Designing an antibody against a Methylobacterium DUF465 protein

A lone phenylalanine stands out among the charged and aliphatic side chains of a helical site on this DUF465 domain-containing protein from an unclassified Methylobacterium. The binder is an antibody Fv. Every structure and binding outcome here is a computational prediction, with no experimental measurement behind it.

Target: MTPAGGDGDADFLALHERREDLERDLAFAQQRRQFGTDPGEVEKAGQDERALLAELDAVMTLIRGAEYQRMPGARRW

Starting binder: VH: EVQLVESGGGLVQPGGSLRLSCAASGFIFIVSSIHWVRQAPGKGLEWVAGINPLVGNTYYADSVKGRFTISADTSKNTAYLQMNSLRAEDTAVYYCARMQFGRQSADNYWGQGTLVTVSS VL: DIQMTQSPSSLSASVGDRVTITCRASQFSDFMQVAWYQQKPGKAPKLLIYGVSNLQSGVPSRFSGSGSGTDFTLTISSLQPEDFATYYCQQYYSYPWTFGQGTKVEIK

Backbone model:
């Protein structure tokens, strides 16, 4: 599924698309937590925030790995 | 092209077990949200389970919690539903779906389903 | 858990009619997340609407979604012959995710 060239570029773009979605969801959860008027909603927003941060960290690790593979002259470990 | 292909359905006795497979292609499996949704004959849709393969989080409907286990093998781009202690009310077509809801876009792709019949 | 209750369970309408299907959540949230699906016999469901009111890519603009709190609506502004199907709402705000019971739309 990850051939060299074009499909590798598509995979990299898909990782960034996922990152952007997660960042938007995270911002929304933070807004709900900060400005929510219902205590149950604020608690759920906090739970959502923690889950989104964990997934975002995992996606960023994939992106950083892919960036090193694509940099000119980068060492291939 | 996105594809999800379910397999492993069949006839099983109450109390028995089956493992369903969902072979995925055409998208990056590890960052996807993969779900099982079932539909009993002539009835509506029921969400069963979901998995985020990257972080390993799993979620279950109350009706299957403790009996069903969703899992994923990212090296094979495949999700699984292990179904134990099957009951007649588990009889349904089981769909595998990518259900990814963003704030600005959604990816929603379904397989064609696999039939599980739980009967003596 | 959040239950989704759809109404009506079925309806009949003529081509060109405006059709409205409702879905009620058992719990209130200002941030409820609702999707709507179309399912034709023998086929997997097709996503029409996500996030209460966002039209999915490739779906005709005669479909729209609205609502807030506990009450959510799918509207077909001018019913077409290909819109004969069963429609489901789904909340994906909180696990476990849940579907409504479905609404069968029959074309006269």
């Amino acid at each position: 599924m990850t051939p060299a060239g074009g499909d590798g570029d598509a995979d990299f773009l898909a990782l960034h698309e996922r990152r952007e979605d997660l960042e938007r969801d995270l911002a929304f959860a933070q807004q709900r937590r900060q400005f929510g008027t219902d205590p149950g909603e604020v608690e759920k927003a906090g739970q959502d925030e923690r889950a989104l941060l964990a997934e975002l960290d995992a996606v960023m690790t994939l992106i950083r790995g892919a960036e090193y593979q694509r940099m000119p002259g980068a060492r291939r470990w | 092209e996105v594809q999800l292909v379910e397999s492993g359905g069949g006839l099983v006795q109450p109390g028995g077990s089956l493992r369903l497979s969902c072979a995925a292609s055409g998208f990056i499996f590890i960052v996807s949200s993969i779900h099982w949704v079932r539909q009993a004959p002539g009835k509506g849709l029921e969400w069963v389970a979901g998995i985020n393969p990257l972080v390993g989080n799993t979620y279950y409907a109350d009706s299957v919690k403790g009996r069903f286990t969703i899992s994923a093998d990212t090296s094979k781009n495949t999700a699984y539903l292990q179904m134990n202690s099957l009951r007649a009310e588990d009889t349904a077509v089981y769909y595998c779906a990518r259900m990814q809801f963003g704030r600005q876009s959604a990816d929603n792709y379904w397989g064609q389903g696999t039939l599980v019949t739980v009967s003596s | 858990d959040i239950q989704m209750t759809q109404s009506p369970s079925s309806l009949s309408a003529s081509v060109g009619d405006r059709v409205t299907i409702t879905c009620r959540a058992s719990q209130f949230s200002d941030f409820m997340q609702v999707a709507w699906y179309q399912q034709k016999p023998g086929k997997a469901p097709k996503l029409l609407i996500y996030g209460v009111s966002n039209l999915q890519s490739g779906v005709p603009s005669r479909f729209s979604g609205s609502g807030s709190g506990t009450d959510f609506t799918l509207t077909i502004s001018s019913l077409q012959p290909e819109d004969f199907a069963t429609y489901y709402c789904q909340q994906y705000y909180s696990y476990p995710w849940t579907f409504g019971q479905g609404t069968k739309v029959e074309i006269k």

Binder residues are marked HC (heavy chain) or LC (light chain), and unmarked residues are the target's. Numbering runs sequentially along each chain. Each design is compared with the parent, the best design so far.

1. HC G26 has no steady contact, HC V31 rests against R18, HC N52 hydrogen-bonds to E55, and LC Y93 bonds to E41 and K44. After HC G26Y/V31G/N52L and LC Y93F, does the binder hold the target more or less avidly? Much less avidly, the prediction suggests. No reliable binding arrangement emerges. Removing polar groups and the valine side chain may cost too much, but the effects cannot be separated.

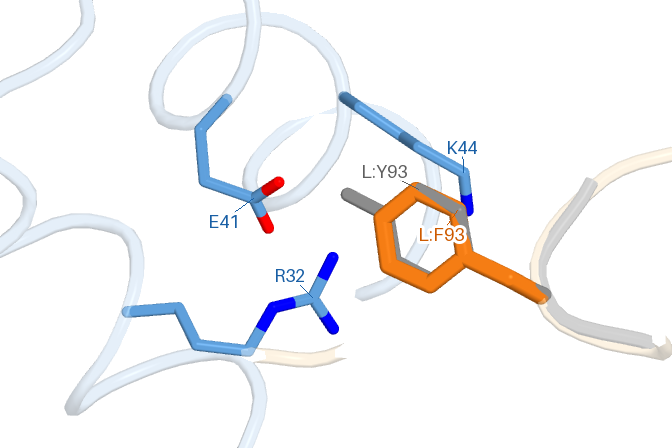
LC Y93F on the parent's pose near R32, E41 and K44, with the old side chain gray, the new one orange and target residues blue. Each close-up shows one of several predicted models, with close polar atoms joined by dashes; only those that persist from model to model count as bonds in the text.

2. HC S33, I34 and N108 make no steady contacts, while HC N52 bonds to E55. Is binding lost with HC S33D/I34M/N52I/N108D? No, it is predicted to improve, and this becomes the parent. HC D33 forms a salt bridge with R18, though it sits near the like-charged E55. HC I52 lies against E55, and HC I30 now reaches L62. Charge pairing and nonpolar contact plausibly help, as the other two new residues stay off the target.

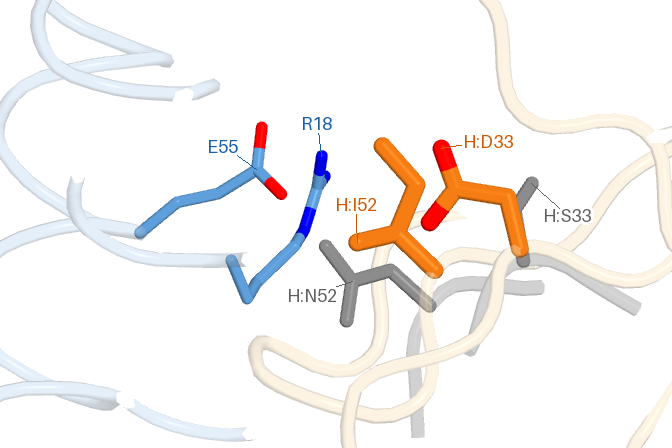
HC N52I/S33D beside R18 and E55.

3. HC V31 touches R18, HC Q104 touches R24, and LC F31 lies against F28, R32 and E41. Would HC V31I/Q104H with LC F31L be worth keeping? No, predicted binding declines sharply. HC I31 adds L15 and a backbone hydrogen bond to R18, but HC H104 loses contact and LC L31 meets only Q31. Losing the hold around R24, F28 and R32 probably outweighs the gains.

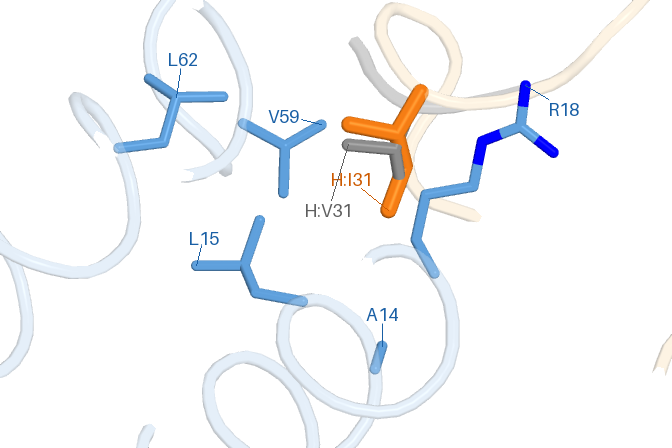
HC V31I among A14, L15, R18, V59 and L62.

4. HC L54 covers E55, A58 and V59, HC Q104 meets R24, and LC Y93 engages R32, E41 and K44. Can you tell whether HC L54N/Q104W with LC Y93M improves or worsens binding? It worsens it greatly in the model, which finds no convincing placement. Asparagine may suit the nonpolar patch poorly, and methionine lacks tyrosine's hydrogen-bonding hydroxyl.

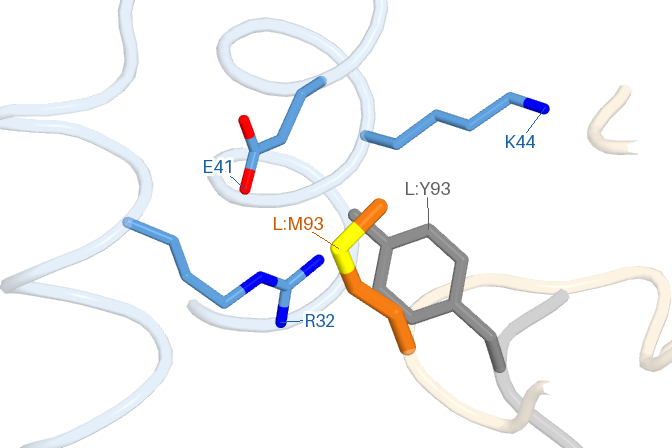
LC Y93M near R32, E41 and K44.

5. HC F27 has no steady partner, while HC V31 and D33 both meet R18. After HC F27I/V31R/D33K, is the target bound more or less avidly? Far less avidly, by prediction, and the complex is left uncertain. Placing positive charges beside R18 probably creates repulsion where there was attraction.

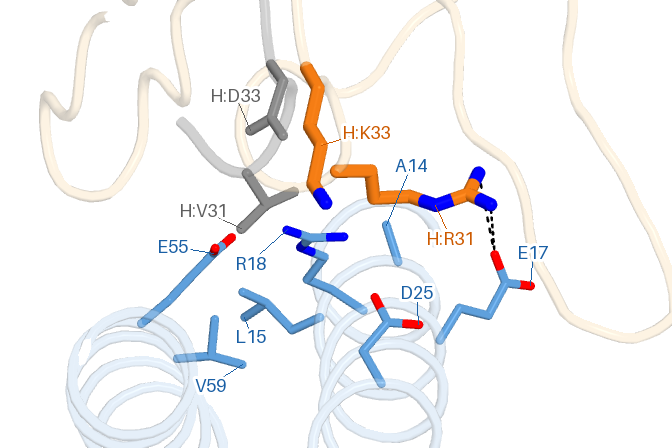
HC V31R/D33K with A14, L15, R18 and E55 among the surrounding target residues.

6. HC I52 touches E55, and HC R103 stretches across R24, D25 and F28. Is binding lost with HC I52Y/R103D? Yes, it is expected to fall steeply, with no dependable pose. Aspartate is too short to cover the same surface and may repel D25, while tyrosine could crowd E55.

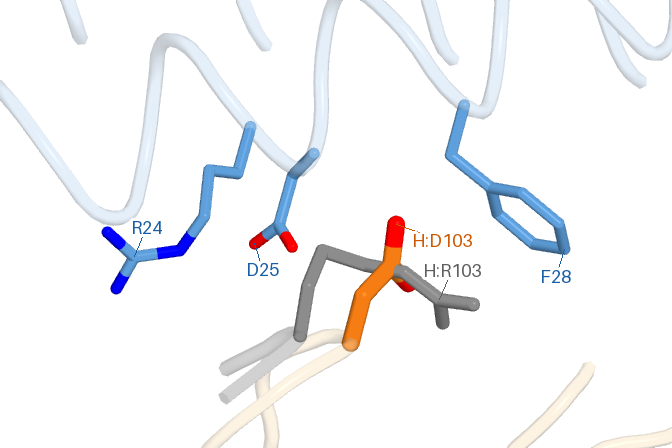
HC R103D near R24, D25 and F28.

7. HC I28 touches D11 and A14, LC S29 hydrogen-bonds to E41, and LC F31 meets F28, R32 and E41. Would HC I28L with LC S29V/F31Y be worth adopting? Not especially, since computed binding barely changes, and the parent stays. HC L28 adds L15 and LC Y31 keeps F28 and R32, but the serine's bond and the HC D33 bridge to R18 disappear. Gains and losses may cancel.

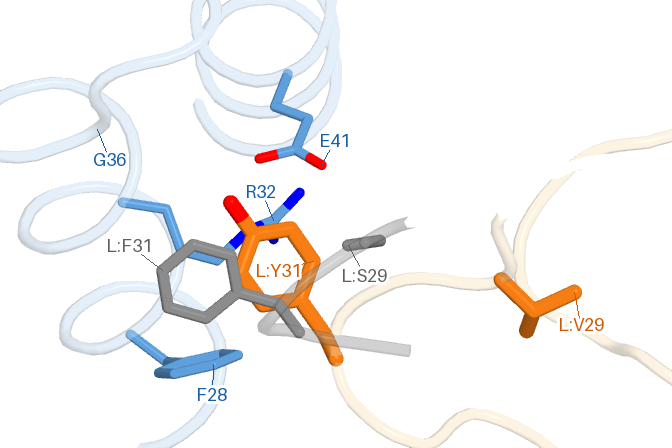
LC F31Y/S29V beside F28, R32, G36 and E41.

8. LC S29 bonds to E41, and LC S94 just grazes K44. Does LC S29K/S94P improve or worsen binding? It worsens predicted binding severely, leaving no trustworthy arrangement. Losing the serine's bond seems insufficient, since design 7 tolerates that. Lysine may be too long here, or proline may distort the loop carrying LC Y93.

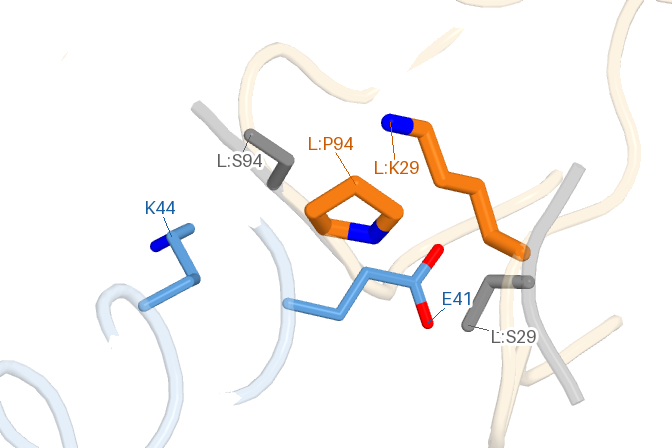
LC S29K/S94P near E41 and K44.

9. HC F27 is without a steady contact, and HC I28 sits against D11 and A14. After HC F27L/I28W, does the binder bind more or less avidly? Less avidly, the model indicates. HC W28 touches D11 and L15 but gives up A14, and HC L27 remains off the target. The broad ring may fit poorly, or replacing HC F27 may unsettle the loop.

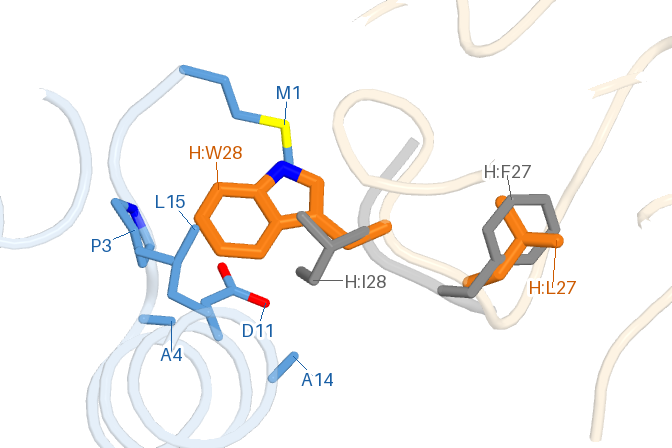
HC I28W/F27L near D11, A14, L15 and the target's N-terminus.

10. HC I28 meets D11 and A14, HC P53 has no steady partner, and LC F31 touches F28, R32 and E41. Is binding lost with HC I28R/P53V and LC F31D? No, the prediction shows a gain, making this the parent. HC R28 keeps its predecessor's contacts and forms a salt bridge with D11, while LC D31 and the unchanged LC D30 both pair with R32. HC V53 stays off the target. Complementary charges likely help, even though HC D33 loses its bridge to R18.

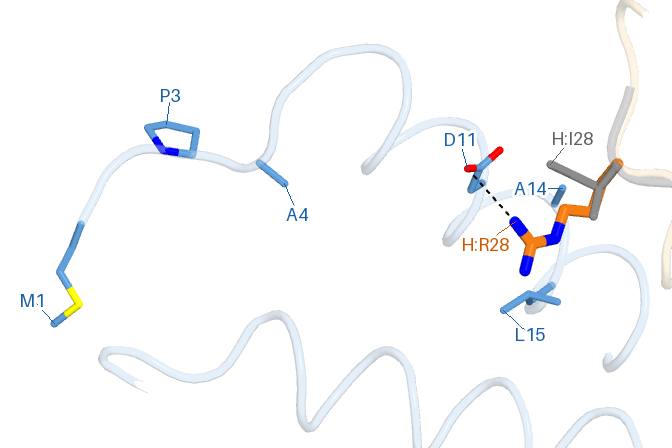
HC I28R near D11, A14, L15 and the target's N-terminus.

11. HC I30 touches L62, HC D33 lies near E55, and LC F28 skims E41. Would HC I30Y/D33W with LC F28H be worth keeping? No, modelled binding declines. HC Y30 keeps L62 and hydrogen-bonds to D11, HC W33 bonds to E55, and LC H28 still only skims E41. However, LC D30 loses its bridge to R32, so the larger rings may gain their bonds at the expense of the overall fit.

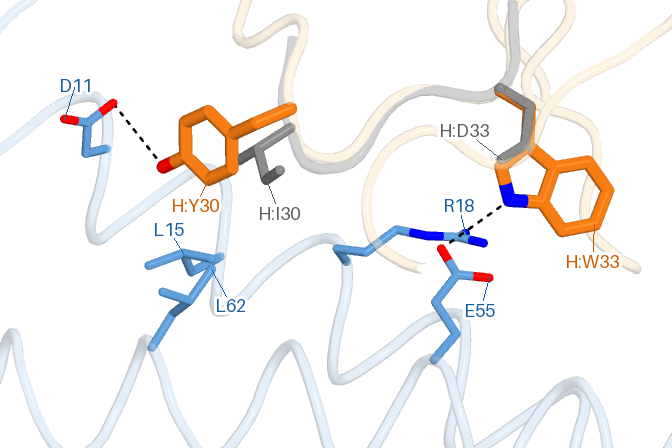
HC I30Y/D33W among D11, L15, R18, E55 and L62.

12. HC D33 neighbors E55, HC Q100 brushes R18, and LC D30 pairs with R32 and makes a backbone hydrogen bond with E41. Can you tell whether HC D33E/Q100W with LC D30N helps or hurts? It is predicted to hurt badly, and no credible pose results. The longer side chains could crowd R18 and E55, and asparagine cannot form a salt bridge.

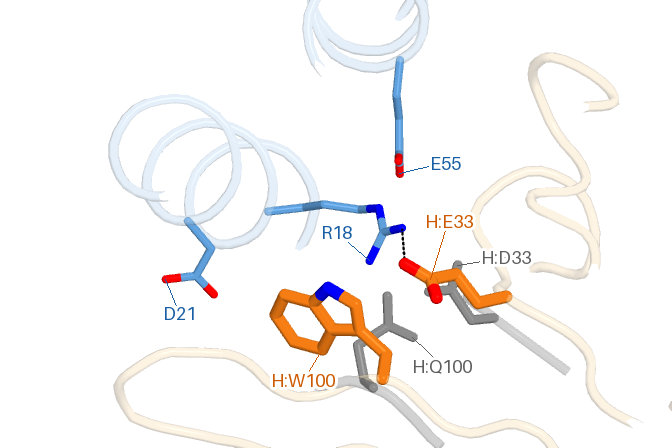
HC D33E/Q100W near R18, D21 and E55.

13. HC Q100 and S105 lightly touch R18 and D21, respectively, LC D31 pairs with R32, and LC Y93 holds K44. After HC Q100Y/S105R and LC D31Y/Y93T, is binding more or less avid? Much less avid, according to the model. The binder shifts, with HC Y100 bonding to D21 and HC R105 pairing with E17. LC Y31 still touches R32, but the salt bridges there vanish and LC T93 loses K44. The new bonds apparently cannot replace the light chain's hold.

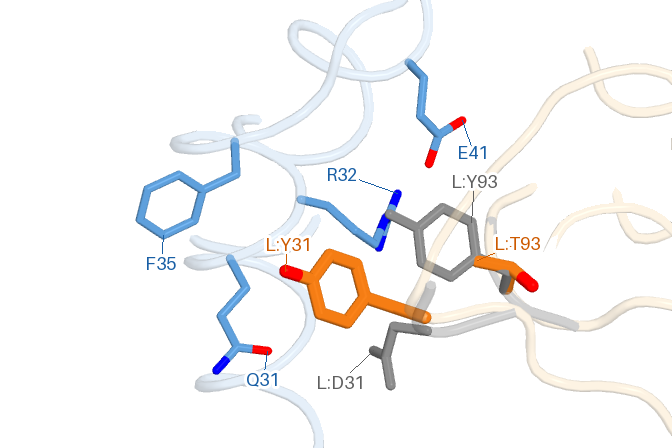
LC D31Y/Y93T near Q31, R32, F35 and E41, with the parent laid onto the new pose.

14. HC R28 pairs with D11 and touches A14, while HC G102 only grazes D25. Is binding lost with HC R28L/G102P? No, computed binding improves, and this design becomes the parent. HC L28 covers D11, A14 and L15, HC P102 rests on D21, and LC D31 reaches F28. Nonpolar contact may compensate for the lost bridge, and proline may stiffen its loop, but neither change is tested alone.

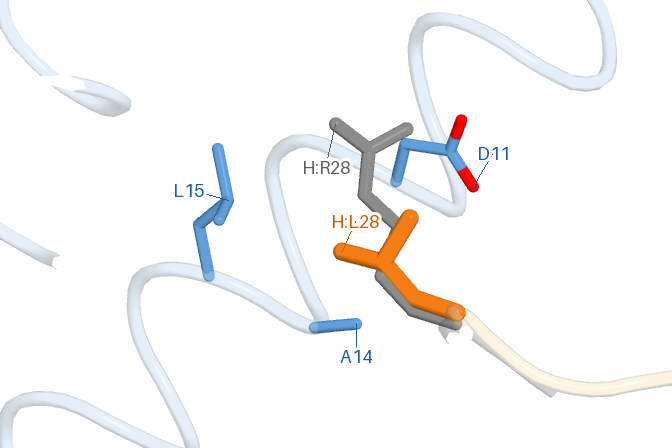
HC R28L beside D11, A14 and L15.

15. HC Q100 brushes R18, and LC D30 bonds to R32 and E41 while sitting close to the latter's negative charge. Would HC Q100N with LC D30L be worth adopting? Not especially, as predicted binding is about the same, so the parent stays. HC N100 still brushes R18 and LC L30 loses contact, but HC V31 and D33 gain bonds to R18. These, along with relief of repulsion from E41, may offset the loss.

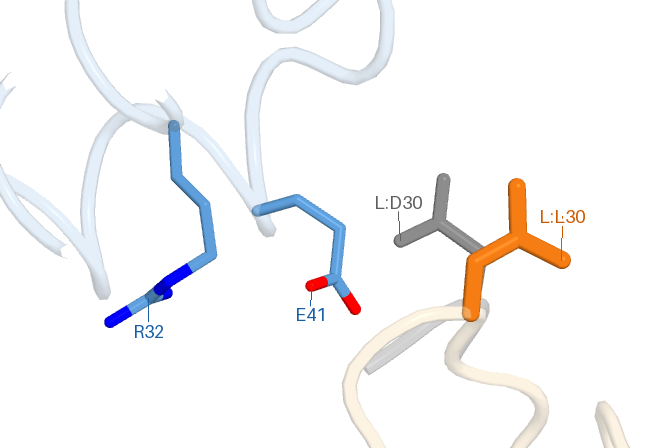
LC D30L near R32 and E41.

The best overall is design 14, with a confidently modelled interface and predicted binding far better than at the start. It carries HC I28L/S33D/I34M/N52I/P53V/G102P/N108D and LC F31D.

Final binder: VH: EVQLVESGGGLVQPGGSLRLSCAASGFLFIVSDMHWVRQAPGKGLEWVAGIIVLVGNTYYADSVKGRFTISADTSKNTAYLQMNSLRAEDTAVYYCARMQFPRQSADDYWGQGTLVTVSS VL: DIQMTQSPSSLSASVGDRVTITCRASQFSDDMQVAWYQQKPGKAPKLLIYGVSNLQSGVPSRFSGSGSGTDFTLTISSLQPEDFATYYCQQYYSYPWTFGQGTKVEIK

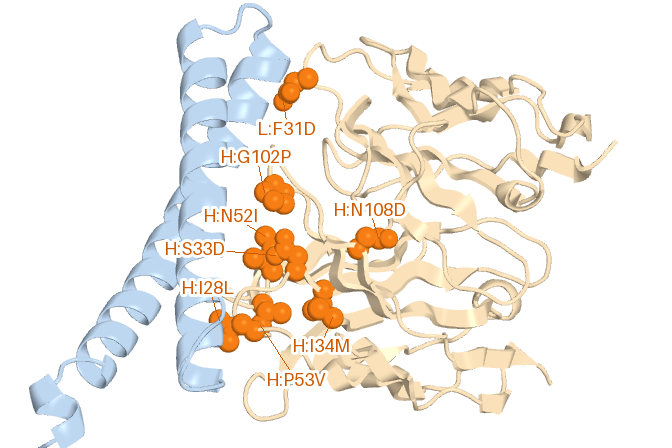
The final complex, with the target pale blue, the binder pale orange and side chains that differ from the start shown as orange spheres.

What does this target want? The predictions favor aliphatic side chains on its nonpolar patches: HC L28 at A14 and L15, and HC I30 and L54 around A58, V59 and L62. HC I52 and V55 lie along E55, and the compact HC V31 meets R18, with aspartate preferred at HC 33. In the middle of the site, they favor HC P102 at D21, the long HC R103 across D25 and F28, and HC Q104 at R24. On the light chain, they favor negative charge facing R32, supplied by LC D31 and the more dispensable LC D30, and tyrosine at LC 93 against K44.

The predictions discourage positive charge beside R18, an acid at HC 103, large rings at HC 28, 30, 33, 52 or 100, and replacing LC Y93. Because every design combines changes, these preferences are inferences from groups of changes.